Designing a nanobody against methylmalonyl-CoA epimerase

A protein surface that mixes greasy and charged side chains poses an awkward chemical problem. Covering the nonpolar parts releases water, but any charge buried along the way needs a new partner. The site considered here, on methylmalonyl-CoA epimerase from Actinomycetota, is such a mixture, with aromatic rings and methionines among acidic and basic residues.

Target sequence: MNIRRVNHLGIVVHDLDKAMRSFTDNLGLELDHIERYGDELDIAFLPCGETLVELIKPLTDRGFNAHYLRQQGPGIQHVAFEVDDLEAALEELAARGVEPMGDAPMPGAGGTRIAFLDPKAFGGILVELCEQIS

Starting nanobody (VHH): QVQLVESGGGLVQAGGTLKLSCAASGSISSFFESAWYRQAPGKQRELVASIYWDGSTEYADSVKGRFTISKDNAENTLYLRMNSLKPEDTAVYYCKAEVDNGLRTRDYWGQGTQVTVSS

Folding the sequences together gives this model.
């Protein structure tokens, strides 16, 4: 597989507005937009060079993001790597015994297709692969 | 699509032990959360124990120290070992899987297995 870049860091937060202001006021990052993903997440996109800072507010108490927030508090919950061909990458990973989490690939935020990978293959770190569609 | 089938329920005397099993049709290692719930007649279904993708666990206060949740990824099976059973543990026990692909969650439930604890 060909890894193009680190696409984003997923940072889970309690209060999206407060977090956005922290990054914009203190680091000078600019908000690109906010996206609601289903009824599960609000996501703020803050570009930083070729990488996005994604601030993520869970809207429910379920799933990886809400669980991380309950157990660890706010923080970097995952890193996403951009690939050219998500299906081909998943096939290569399957041959190495690395499985995706849940139903994958699936539509992601920001015009992507995504797969989260079993964190046991990464020492407990949650890794995302994404393919930019648009 | 995930199918879950519970087994191991039955009648046991107070103070006894049971081990429940839940066979999954998919890879249990890909589940965000695997859990046991129970429902006594006339009561709401309640969480008993959860095991998460990272191996961390949660227990209801009423079962802490008596029950142990575990999973076997190679056998695609979730377990609940129940020690020091009490009559109030009598319920239908359900296996639940929460599948999370990072952005969206989906729940799957088994049909349940009856546990009866006689006094």
């Amino acid at each position: 597989m060909n890894i193009r870049r680190v696409n984003h860091l997923g940072i889970v937060v309690h209060d999206l507005d407060k977090a956005m202001r922290s990054f914009t006021d203190n680091l000078g990052l600019e908000l690109d937009h906010i996206e609601r993903y289903g009824d599960e997440l609000d996501i703020a996109f803050l570009p930083c060079g070729e990488t996005l800072v994604e601030l993520i507010k869970p809207l429910t108490d379920r799933g990886f993001n809400a669980h991380y927030l309950r157990q660890q508090g706010p923080g970097i919950q995952h890193v996403a790597f951009e690939v050219d061909d998500l299906e081909a990458a998943l096939e290569e990973l399957a041959a190495r015994g690395v499985e995706p989490m849940g139903d994958a690939p699936m539509p992601g935020a920001g015009g992507t297709r995504i797969a989260f990978l079993d964190p046991k293959a990464f020492g407990g770190i949650l890794v995302e692969l994404c393919e930019q569609i648009s | 699509q995930v199918q879950l089938v519970e087994s191991g329920g039955g009648l046991v005397q107070a103070g006894g032990t049971l081990k429940l099993s839940c066979a999954a049709s998919g890879s249990i290692s890909s589940f965000f959360e695997s859990a046991w719930y129970r429902q006594a007649p006339g009561k709401q279904r309640e969480l008993v124990a959860s095991i998460y993708w990272d191996g961390s666990t949660e227990y209801a206060d009423s079962v802490k120290g008596r029950f142990t949740i575990s999973k076997d990824n190679a056998e695609n099976t979730l377990y609940l070992r129940m020690n020091s059973l009490k009559p109030e543990d009598t319920a239908v026990y359900y296996c639940k899987a929460e599948v999370d692909n990072g952005l969206r969650t989906r729940d799957y439930w088994g049909q349940g297995t009856q546990v009866t604890v006689s006094s």

Every structure and binding effect described here is computed, not measured. Residues are numbered sequentially along each chain, without an antibody numbering scheme, and CDR1, CDR2 and CDR3 are the nanobody's binding loops. In each step, a script changes the current lead, meaning the best design so far, and the variant is compared with that lead.

Step 1. Q: Could L103S weaken the interaction with the target? A: Yes, it is predicted to weaken it. The change replaces a branched, greasy side chain in the binder's CDR3 with a small polar one. Neither the starting design nor this variant settles into a reliable position on the target, so the loss cannot be traced to a contact. The starting design remains the current lead.

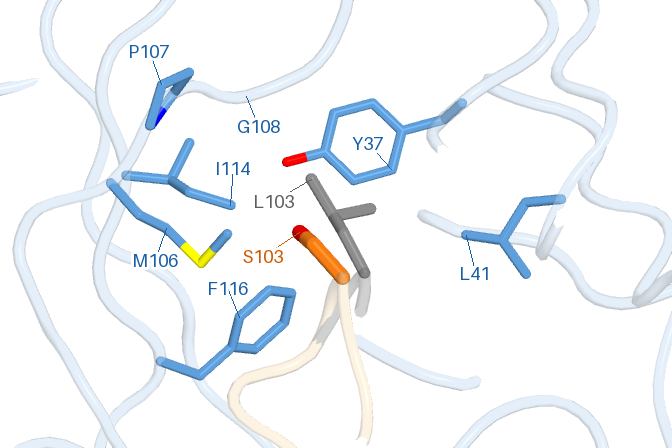
L103S near target Y37, L41 and I114, with the old side chain in gray, the new one in orange and target residues in blue. Throughout, dashed lines are the polar contacts of just the one model drawn; a bond that most other predictions lack is treated as absent in the text.

Step 2. Q: Is D100F/T105K harmful or helpful to the complex? A: Harmful, according to the prediction. CDR3 loses an acid and gains an aromatic ring and a positive charge. With the binder's placement still uncertain, neither change can be singled out, and both are dropped.

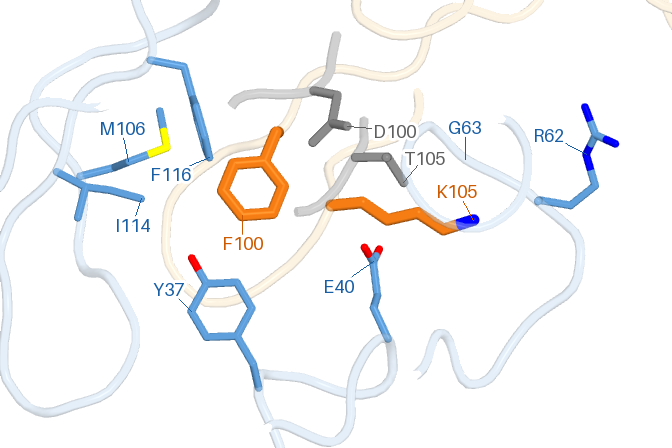
D100F/T105K, with target Y37, E40, R62 and M106.

Step 3. Q: What's the binding verdict on Y52H/L103V? A: Indifferent, with no real change predicted. CDR2 gets a smaller, more polar ring, while binder position 103 shrinks but stays hydrophobic. Valine may be easier to tolerate there than serine, though the accompanying change and the unsettled structure leave that open. The lead stays as it is.

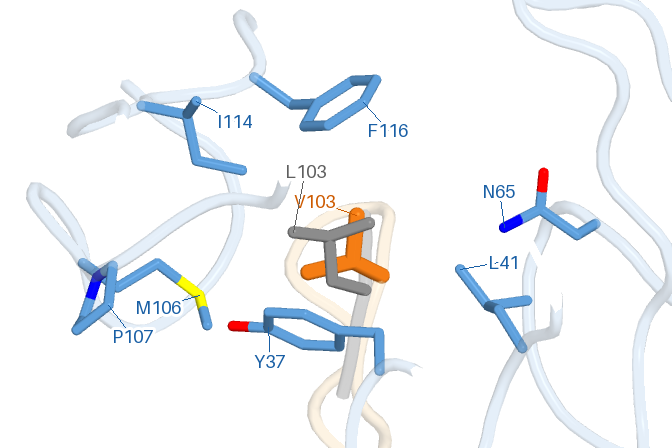
L103V, with target Y37, L41, M106 and I114.

Step 4. Q: Is the S56G variant predicted to be the better binder? A: No, it is predicted to be comparable. Glycine removes a hydroxyl from CDR2 and allows the backbone more freedom, but no dependable binding geometry emerges. The lead keeps S56.

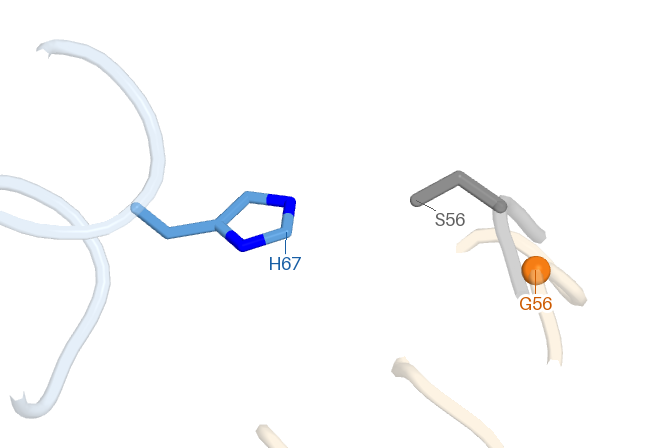
S56G, with target H67.

Step 5. Q: Could Y108F weaken the interaction? A: Unlikely; predicted binding stays similar. This conservative change at the end of CDR3 keeps the ring and removes only its hydroxyl. There are no trustworthy contacts to compare, and the change is not kept.

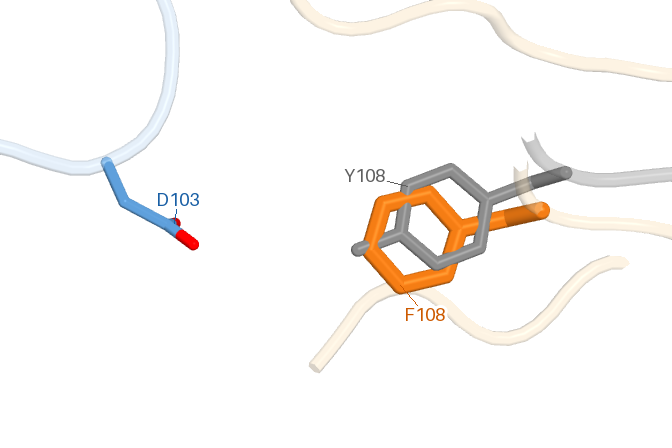
Y108F, with target D103.

Step 6. Q: Does S29G/R106Y help or harm the complex? A: Neither; it is computed to be roughly neutral. CDR1 loses a small side chain, and CDR3 trades a positive charge for an aromatic ring. The binder's position remains unresolved, and the lead is unchanged.

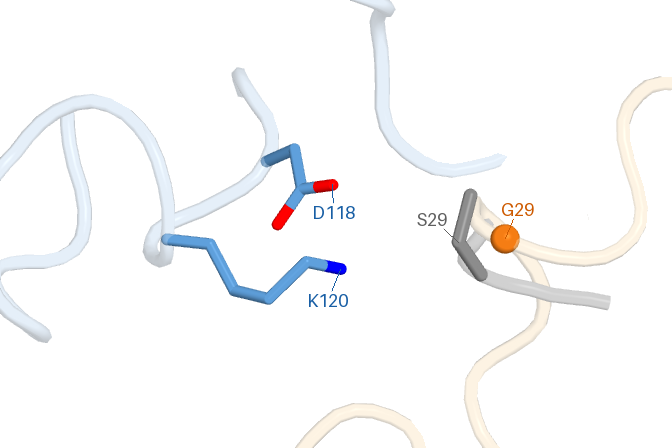
S29G, with target D118 and K120.

Step 7. Q: What's the verdict on S29E/D54E? A: No real change in predicted binding. The pair adds a negative charge to CDR1 and lengthens an existing acid in CDR2 by one carbon. Neither glutamate can be assigned a partner with any confidence, and neither is carried forward.

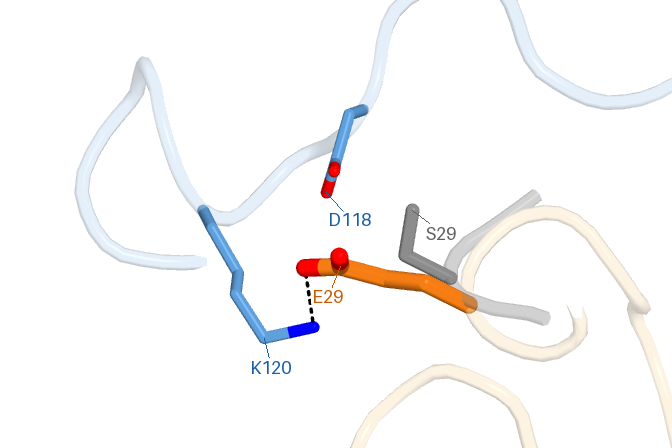
S29E, with target D118 and K120.

Step 8. Q: Is S30E/G102I predicted to make a better binder? A: No, the two designs come out about level. CDR1 gains an acid, and a flexible CDR3 glycine becomes a bulky, branched residue. That is a substantial chemical difference, but the models are too uncertain to show how it is accommodated. The lead holds.

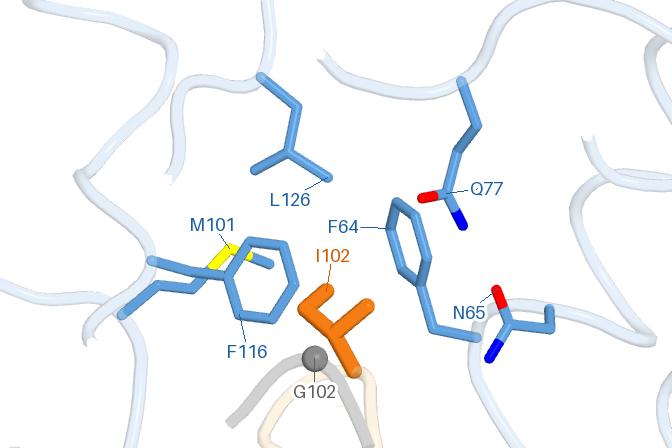
G102I, with target F64, N65, M101 and F116.

Step 9. Q: Could S29R/D107S weaken the interaction? A: Probably not; it is expected to stay similar. Adding a base to CDR1 and removing an acid from CDR3 makes the binder more positive without settling its placement. Glycine, glutamate and arginine at binder position 29 have now all appeared in neutral pairs, suggesting little preference there in this background. The pair is set aside.

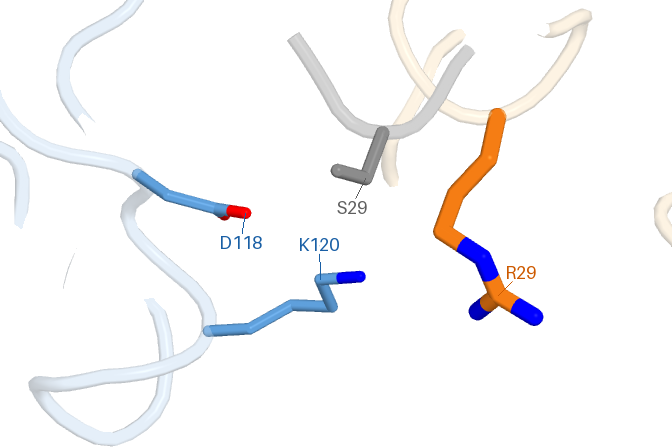
S29R, with target D118 and K120.

Step 10. Q: Is S30M/T105E harmful or helpful? A: It is predicted to be harmful. CDR1 gains a flexible nonpolar side chain and CDR3 an acid, again without a credible docked structure. Both variants that put a charge at binder position 105 have fared worse. That hints at a preference for threonine, although each carries a second change. The lead keeps S30 and T105.

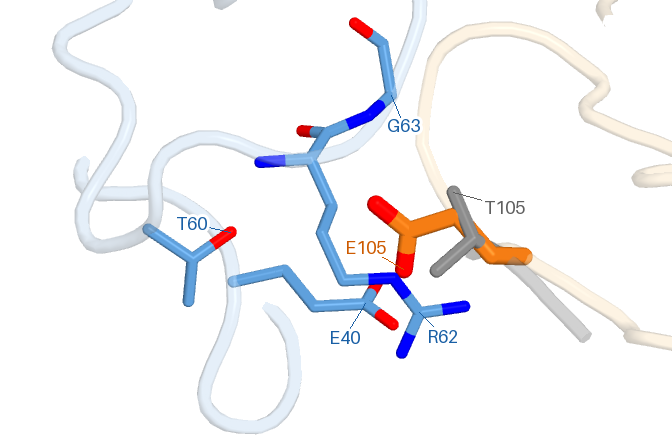
T105E, with target E40, R62 and G63.

Step 11. Q: What's the binding verdict on S30Q? A: Indifferent, as modelled. Glutamine keeps this CDR1 position polar and uncharged while extending its reach. No well-defined interface appears, so the starting design is still the lead.

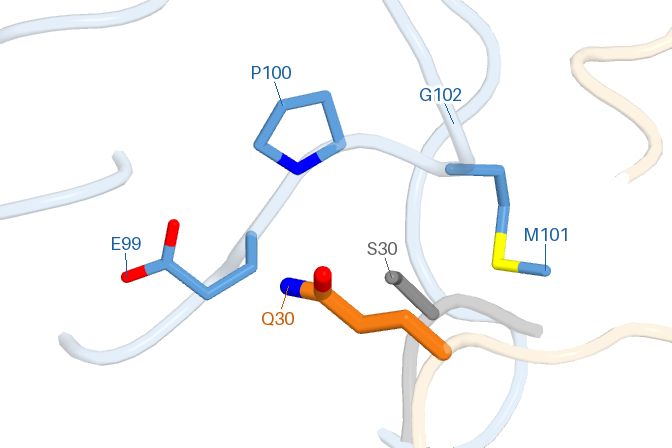
S30Q, with target E99, P100, M101 and G102.

Step 12. Q: Is the E33A variant predicted to be the better binder? A: Yes, it is predicted to be better. The change cuts a CDR1 glutamate back to a methyl group, and the model now places the binder well enough to read its contacts. A33 itself makes no consistent contact with the target, so the benefit is presumably indirect. The glutamate may have been costly to bury, or may have disturbed the neighboring loops. E33A becomes the current lead.

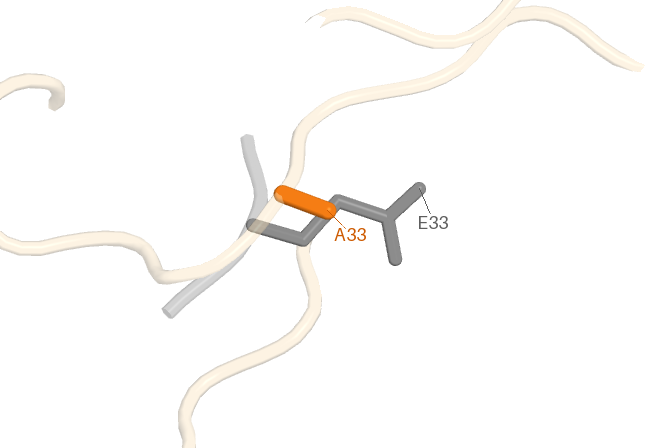
E33A, with no target residue close enough to be drawn.

Step 13. Q: Could W53Y/L103G weaken the interaction with the target? A: Unlikely; it is predicted to strengthen it greatly. In CDR2, the binder's W53 rests against target F64 and P119, and Y53 keeps both while adding target M101. In CDR3, L103 lies against target Y37, L41, G108 and I114, whereas G103 only grazes Y37, E40 and L41. Elsewhere, binder S30 now meets target M101, and binder D54 forms a hydrogen bond to target H67. Against that, the backbone of binder G102 loses a hydrogen bond to target N65, and binder D100 comes close to another acid, target E40.

Such scattered effects suggest that the loops reseat, perhaps because tyrosine fits the nonpolar patch better or glycine lets CDR3 bend differently. Neither change is tested alone, and the loss with L103S warns against assuming that smaller is simply better at 103. Both changes join the lead.

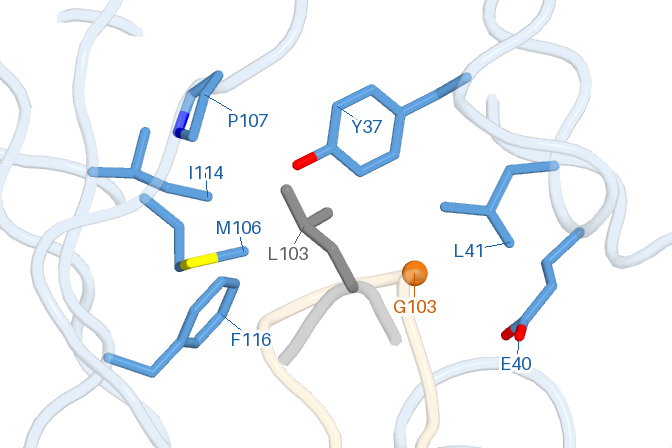
L103G, with target Y37, E40, L41 and I114.

Step 14. Q: Is S30Q/R106F harmful or helpful to the complex? A: Harmful, in the prediction. In CDR1, Q30 keeps the backbone-to-backbone hydrogen bond with target G102, but trades serine's packing against target M101 for a hydrogen bond to the backbone of target P100. In CDR3, both R106 and F106 merely brush target R62. Binder E98 gains a salt bridge with that arginine, binder N101 gains a hydrogen bond to target D103, and the two acids, binder D100 and target E40, move apart.

Most of this looks favorable, so the contacts do not readily explain the loss. The packing against M101 may matter, but S30Q alone was neutral in the starting background, and R106F could be responsible. Neither change is kept.

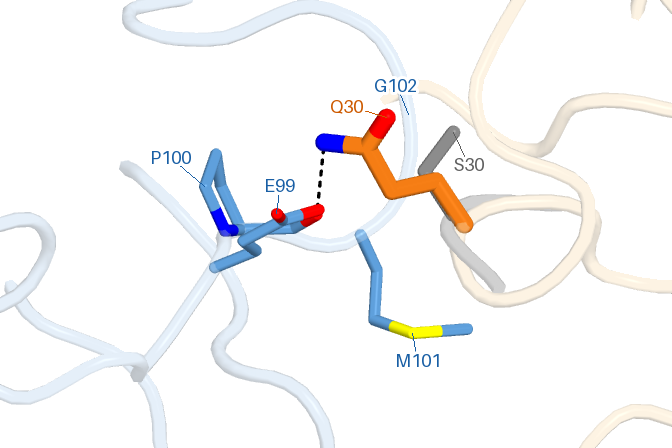
S30Q, with target E99, P100, M101 and G102.

Step 15. Q: What's the binding verdict on S56I/T57I? A: Favorable, with stronger binding predicted. In CDR2, S56 makes only glancing contact with target H67, while I56 packs against Q71 on the same target helix. The larger nonpolar side chain plausibly covers the carbon stem of that glutamine. Binder position 57 has no persistent target contact as either threonine or isoleucine. I56 is the more visible explanation, but the gain belongs to the pair, and both are kept.

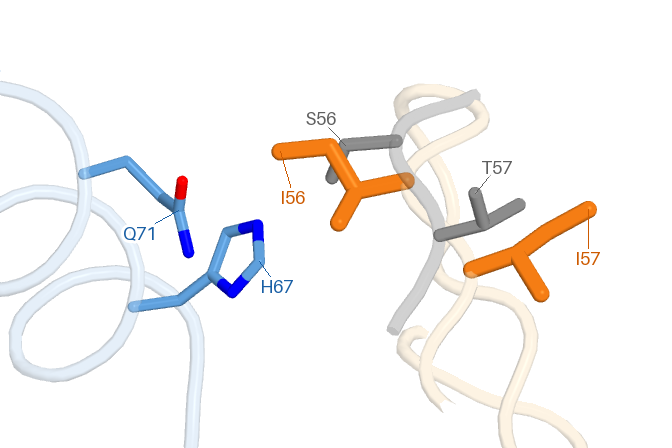
S56I/T57I, with target H67 and Q71.

The best design overall carries E33A/W53Y/S56I/T57I/L103G. It is predicted to bind far better than the starting nanobody, and its interface is modelled with confidence.

Final sequence: QVQLVESGGGLVQAGGTLKLSCAASGSISSFFASAWYRQAPGKQRELVASIYYDGIIEYADSVKGRFTISKDNAENTLYLRMNSLKPEDTAVYYCKAEVDNGGRTRDYWGQGTQVTVSS

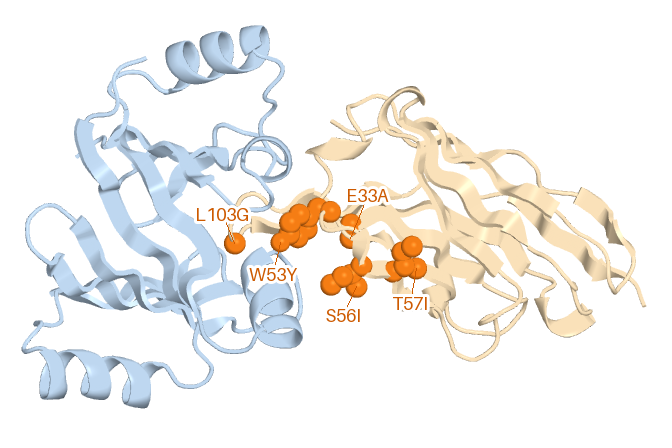
The final complex, with the target in pale blue, the binder in pale orange and side chains that differ from the start as orange spheres.

What does this target want from a binder? The predictions favor aromatic and nonpolar cover for the target's helix running from F64 to Q71 and the patch beside it. Binder F32 lies against target G63, F64 and H67, Y52 against H67, Y53 against F64, M101 and P119, and I56 against Q71. Small or polar residues border this cover: binder D54 hydrogen-bonds to target H67, and binder S30 sits against target M101 while pairing backbones with target G102. Binder V99 rests on that same glycine.

Along CDR3, the favored design relies on polar side chains that also pack. Binder D100 hydrogen-bonds to the backbone of target F64, N101 to the backbone of target D103, R104 to target Y37, and T105 to target E40 and R62. Binder D107 supplies an acid for a salt bridge with R62. Two like-charge pairings remain, binder K96 near target R62 and binder D100 near target E40, and the benefit of relieving either alone is untested.

The predictions also favor alanine over glutamate at binder position 33, and glycine at 103 when paired with tyrosine at 53. They argue against serine at 103, at least in the starting background, and against S30Q/R106F despite its extra polar contacts. More tentatively, they favor keeping a compact, neutral threonine at 105, where it can hydrogen-bond to both a target acid and a target base, and avoiding a charge of either sign there.